Scientist: The target is a VCBS repeat-containing protein from Ktedonobacteria, possibly a single domain of it: MPRTFQIDARVGHNEQGSTASHFIAQNLHGRILVIEMPGGDVTKARVYTGPQLYGKDDDLIPVTLQFQDVNHDGRPDMIVEFKDTRLIYANDGTGFRPASAADDGLQVLPVQ

The starting design is a 77-residue minibinder: SEKEERRKIREADELFDEIKREAKEGGVSEDLVDLHRALRRFWRKMERRGKATKKSAEAMIRLLGMLRDLVREEAAQ

This is the structural model for those sequences.
């Protein structure tokens, strides 16, 4: 059974002082889910729903996060990893949105 | 309204308890157990520090409700 993944990261979403944003990611009954709490503030929480996984035992796949600037706009983007898949959520300065691979082709820069 | 604030904080606490009971009864709420424990620990810390407010209680209630609904929808498939 996958454990809840948690990480703190500064992503420029109105974090105050030394308190980074807190992120929680989980495979919740086959649904990939990420919760962002800017500066640890639940009143600003955002929920990002990823894909529903339908395969046998896909509800057991762990989810991890990393943050890096993959489109060279100076803001760390959110990379959601599971089952050798990387989903990229672009940082627009106030939140994250799914990056469109079709809009950018399939050449969004990889993590190095 | 201090009275409304205390009422809303109590409502959040009751929702945490309700989700815990659903998990004990089995089924879909078991997937929430680890996440629920992490969120409840965070919420109790806010309460002890006097930082729980009507606004933060409302936000927590919305978050917990959304997560519970997601789990219930998946189980109904």
């Amino acid at each position: 059974m996958p454990r809840t993944f948690q990480i703190d990261a500064r992503v420029g979403h109105n974090e105050q002082g030394s308190t980074a944003s807190h992120f929680i990611a989980q495979n919740l009954h086959g649904r990939i889910l990420v919760i962002e709490m800017p500066g640890g503030d639940v009143t600003k929480a955002r929920v990002y729903t990823g894909p529903q996984l339908y395969g046998k035992d896909d509800d057991l796949i762990p989810v991890t996060l990393q943050f890096q600037d993959v489109n060279h706009d100076g803001r760390p983007d959110m990379i959601v990893e599971f089952k050798d898949t990387r989903l990229i959520y672009a940082n627009d300065g106030t939140g994250f949105r799914p990056a469109s691979a079709a809009d950018d082709g399939l050449q969004v820069l990889p993590v190095q | 309204s201090e009275k409304e604030e205390r009422r809303k904080i109590r409502e959040a606490d009751e929702l945490f308890d309700e989700i815990k009971r659903e998990a004990k009864e089995g089924g879909v709420s078991e997937d929430l157990v680890d996440l629920h424990r992490a969120l409840r620990r965070f919420w109790r810390k806010m309460e002890r520090r006097g930082k729980a407010t009507k606004k933060s209680a409302e936000a927590m209630i919305r978050l917990l409700g959304m997560l519970r609904d997601l789990v219930r929808e998946e189980a109904a498939q």

Where do they meet?

Colleague: Binder helices 2 and 3 lie across target strands bearing I24, L33, I35 and M37, bordered by loops that include T4, H29 and V42. Structures and binding effects here are all computational predictions, with no experimental measurements behind them.

Scientist: Binder L35, in helix 2, rests against target I24. Is L35R predicted to retain less affinity than the starting design?

Colleague: Yes, far less, and the model cannot place the candidate reliably. A long, charged side chain is probably hard to accommodate against this hydrophobic surface. The starting design remains the incumbent.

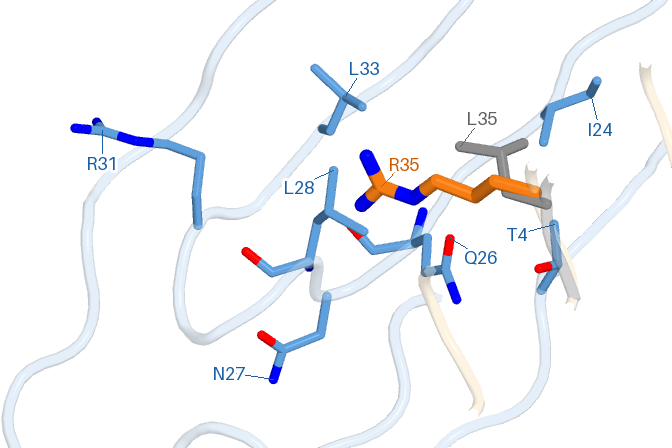
L35R, overlaid on the earlier pose near target I24, Q26 and L33, with the old side chain gray, the new one orange and target residues blue. These views use one predicted model apiece and draw its polar contacts as dashes; a bond that most other predictions lack is treated as absent in the text.

Scientist: Binder R41, also in helix 2, makes no lasting target contact. What is the verdict on R41Q?

Colleague: Favourable: predicted binding goes up, and this becomes the incumbent. Glutamine makes no lasting contact either, so the contacts don't explain the gain.

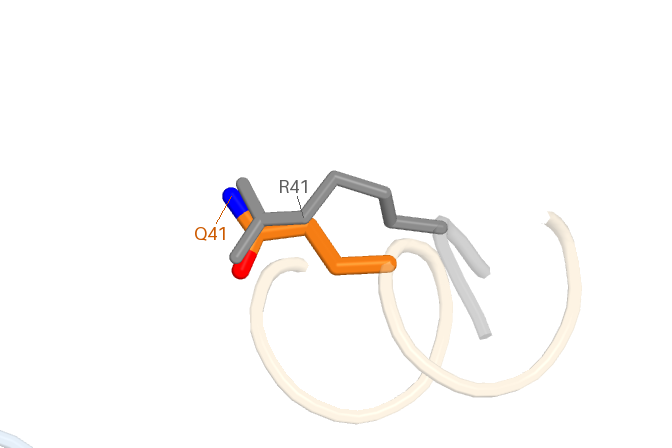
R41Q, with no target residue near enough to draw.

Scientist: In helix 3, binder M60 lies against target V42. Does M60A make a better binder?

Colleague: No, a poorer one in the prediction, so methionine stays. Alanine only grazes target T43. Binder A59 also loses target V42, although binder W43 picks it up. Alanine is probably too short to cover that valine as methionine does.

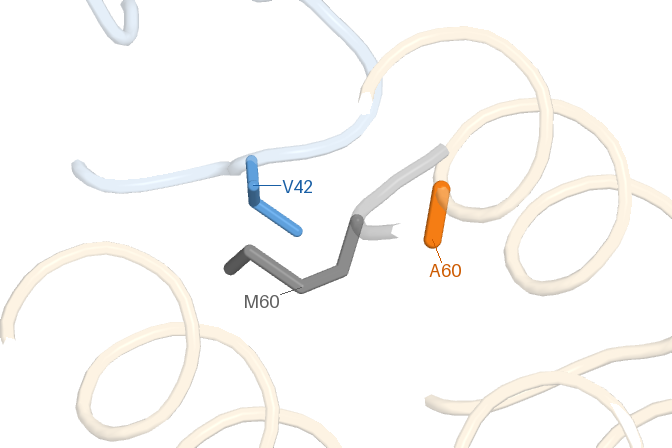
M60A beside target V42.

Scientist: Binder D34, in helix 2, hydrogen-bonds to target T4. Does D34L retain less affinity?

Colleague: No, predicted affinity is about the same, and we keep aspartate. Leucine leans on target R3, while binder A38 gains contact with target I24. The new packing may offset the lost hydrogen bond.

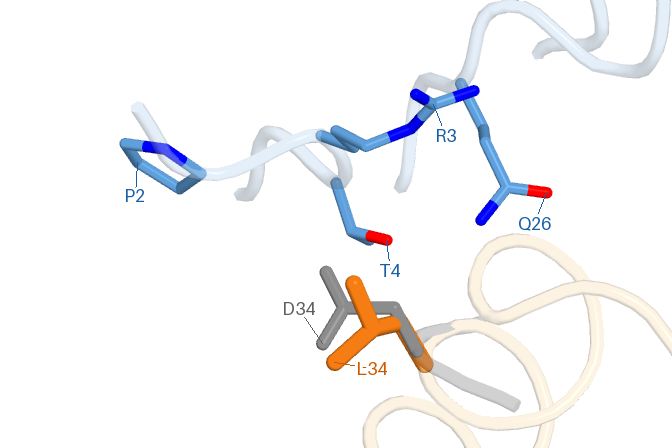
D34L with target P2, R3, T4 and Q26.

Scientist: Binder L63, in helix 3, sits against target I35. How would you judge L63S?

Colleague: Very unfavourable: predicted binding drops sharply, and no dependable bound arrangement emerges. Serine is small and polar, so it probably leaves the isoleucine without a hydrophobic partner. Leucine stays.

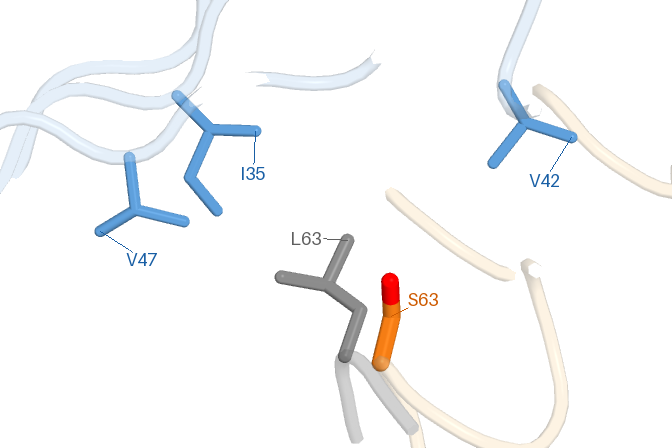
L63S with target I35, V42 and V47.

Scientist: Binder F42, in helix 2, covers target M37 and G40. Is the F42M candidate a better binder?

Colleague: No, it is modelled as poorer, and we leave it behind. Methionine keeps target M37 and reaches H22 in place of G40. A broad, rigid ring may fill this spot better than a flexible chain.

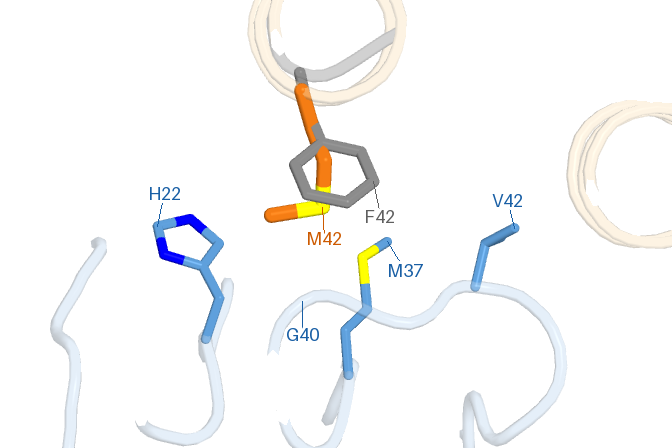
F42M among target H22, M37, G40 and V42.

Scientist: Binder H36, in helix 2, has no persistent contact with the target. Does H36N retain less affinity?

Colleague: No, it is predicted to hold more, and joins R41Q in the incumbent. Asparagine has no persistent contact either. Binder E74 now rests against target H29, but that distant change doesn't clearly explain the improvement.

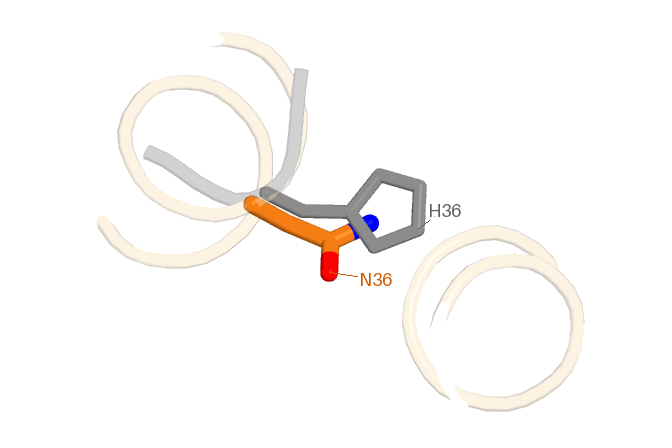
H36N, with no target residue close enough to show.

Scientist: Binder D31, in helix 2, forms a salt bridge with target R3, hydrogen-bonds with Q26 and H29, and touches L28. It also lies near target D59, another negative charge. What is the verdict on D31A?

Colleague: Favourable: computed binding rises, and the substitution is carried forward. Alanine simply rests on target Q26. Binder E30 gains target M1, and binder D34 adds backbone hydrogen bonds with target T4. Repulsion from D59 and the cost of shielding a charge from water may have outweighed the aspartate's polar bonds.

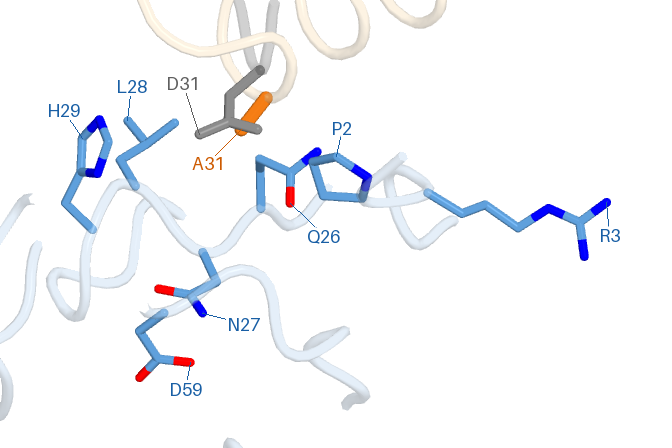
D31A near target R3, Q26, L28, H29 and D59.

Scientist: Binder K3, in helix 1, has no regular target contact. Is K3A an improvement?

Colleague: No, the two are predicted to be on par, so lysine stays. Alanine doesn't engage the target either, as fits a position away from the interface.

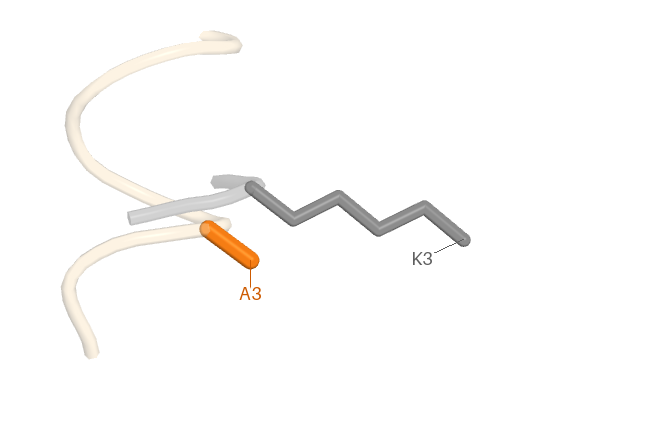
K3A, with no target residue within drawing range.

Scientist: Binder E30, in helix 2, touches target M1. Does E30R retain less affinity?

Colleague: No, about the same by prediction, and the incumbent stands. Arginine touches M1 too. Both side chains have a nonpolar stretch before the charge, which may matter more here than the charge's sign.

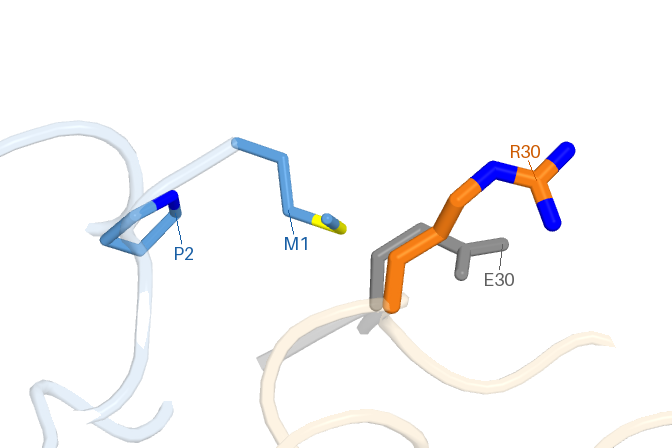
E30R beside target M1 and P2.

Scientist: Binder L32, in helix 2, leans on target L28. What do you make of L32I?

Colleague: Neutral: modelled binding is flat, and we keep leucine. Isoleucine only brushes L28, which suggests that close packing from this position isn't essential.

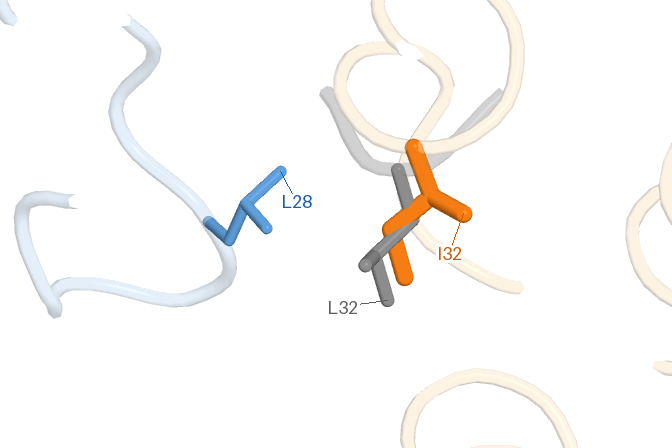
L32I beside target L28.

Scientist: Binder S56, in helix 3, lightly touches target V42 and T43. Does S56Y give a better binder?

Colleague: No, the prediction is far poorer, so serine stays. Tyrosine does pack against V42, but over in helix 2, binder E30 loses target M1 and binder D34 loses a backbone hydrogen bond with target T4. The bulky ring may shift how the whole binder sits.

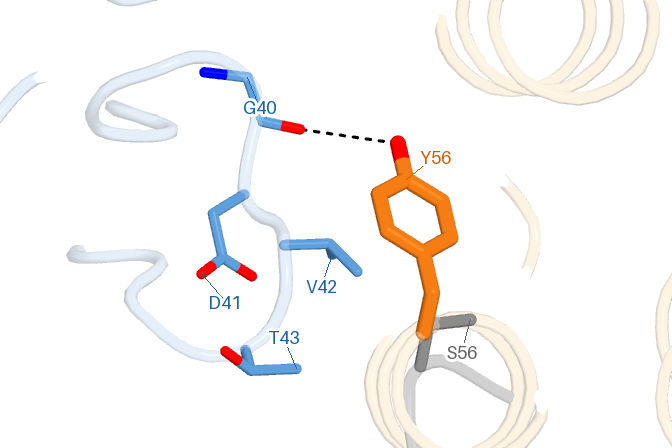
S56Y against target G40, D41, V42 and T43.

Scientist: Binder M46, in helix 2, also contacts target V42. Does M46V retain less affinity?

Colleague: No, computed affinity is much the same, and methionine is kept. Valine makes no steady target contact, while binder L35 gains target L28 and binder A38 gains target Q6. Either the methionine contributes little or those gains compensate.

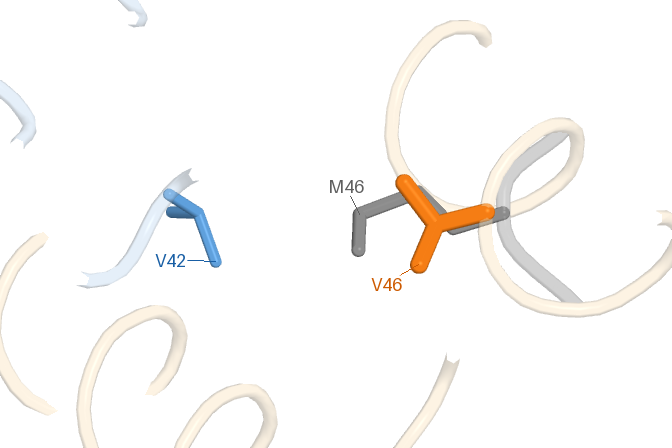
M46V beside target V42.

Scientist: The incumbent's A31 rests on target Q26. What is the verdict on A31L?

Colleague: Neutral: predicted binding is level, so alanine stays. Leucine reaches target Q26, L28 and H29, and its backbone hydrogen-bonds to Q26. However, binder E30 loses target M1 and binder L32 loses target L28, so the trade may be even. There appears to be room here for a small or a larger uncharged side chain.

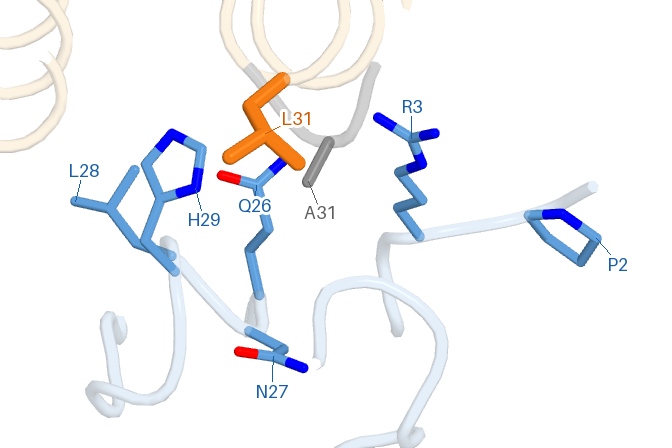
A31L near target Q26, N27, L28 and H29.

Scientist: Binder L63 still sits against target I35 now that the incumbent includes H36N+D31A. Is L63S a better binder in this background?

Colleague: No, it is again predicted to be far poorer and is dropped. Serine has no lasting target contact, and contacts at binder positions 30, 31 and 34 change too. The intervening substitutions don't appear to make the leucine dispensable.

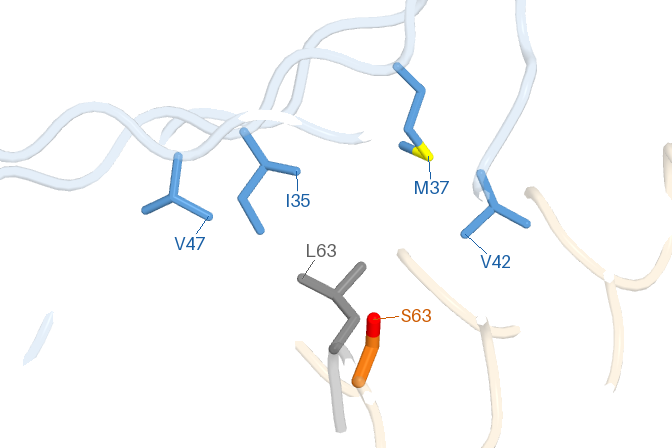
L63S with target I35, M37, V42 and V47.

Scientist: Take the same leucine against target I35. Does L63A retain less affinity?

Colleague: Yes, far less in the prediction, so leucine stays. Alanine holds no steady contact, and binder D34 loses backbone hydrogen bonds with target T4. Since nonpolar alanine fares badly too, serine's polarity can't be the whole story. The position probably needs enough hydrophobic bulk to reach I35.

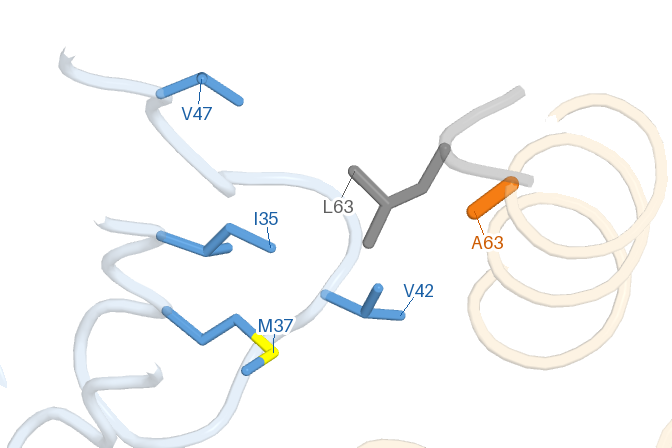
L63A with target I35, M37, V42 and V47.

Scientist: In the incumbent, binder L35 makes a backbone hydrogen bond to target T4. How do you judge L35T?

Colleague: Unfavourable: predicted binding goes down, and we keep leucine. Threonine hydrogen-bonds to target Q26 instead, while binder A31 loses its packing there and binder A38 loses target T4. Together with L35R, this suggests that a nonpolar side chain suits the position, which borders target I24 and L33, better than a polar or charged one.

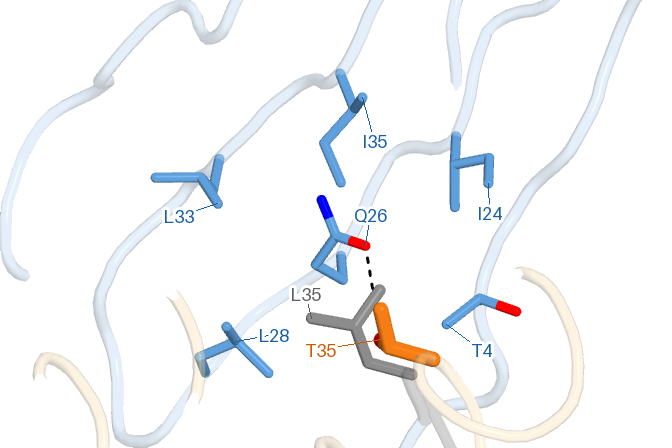
L35T among target T4, I24, Q26, L28, L33 and I35.

Scientist: Which design is best overall?

Colleague: The one carrying R41Q+H36N+D31A, which is predicted to bind far better than the start, with a confidently modelled interface: SEKEERRKIREADELFDEIKREAKEGGVSEALVDLNRALRQFWRKMERRGKATKKSAEAMIRLLGMLRDLVREEAAQ

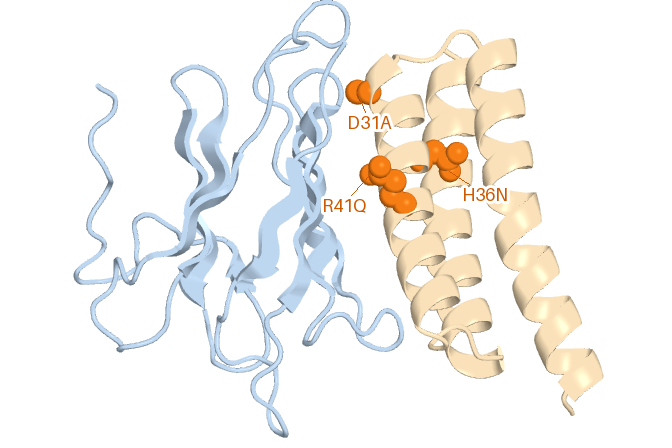
The final complex, with the target pale blue, the binder pale orange and side chains that differ from the start as orange spheres.

Scientist: So what does this target want from a binder?

Colleague: The predictions favor hydrophobic coverage of its strands and the V42 loop. On the binder, that means leucine at 63 against target I35, leucine at 35, phenylalanine at 42 against target H22 and M37, and methionine at 60 against target V42. Binder L39 and M66 also pack against the strands, and binder E74 hydrogen-bonds to target H29, though none of these three is tested by a substitution.

At binder position 31, near target D59, the predictions favor an uncharged residue over aspartate. They also favor asparagine at 36 and glutamine at 41, for reasons the contacts don't reveal. Positions 3, 30, 32, 34 and 46 each tolerate the one substitution tried.

They argue against shrinking binder positions 60 or 63, trading the ring at 42 for methionine, putting a polar or charged residue at 35, or placing a bulky ring at 56, where small serine is preferred.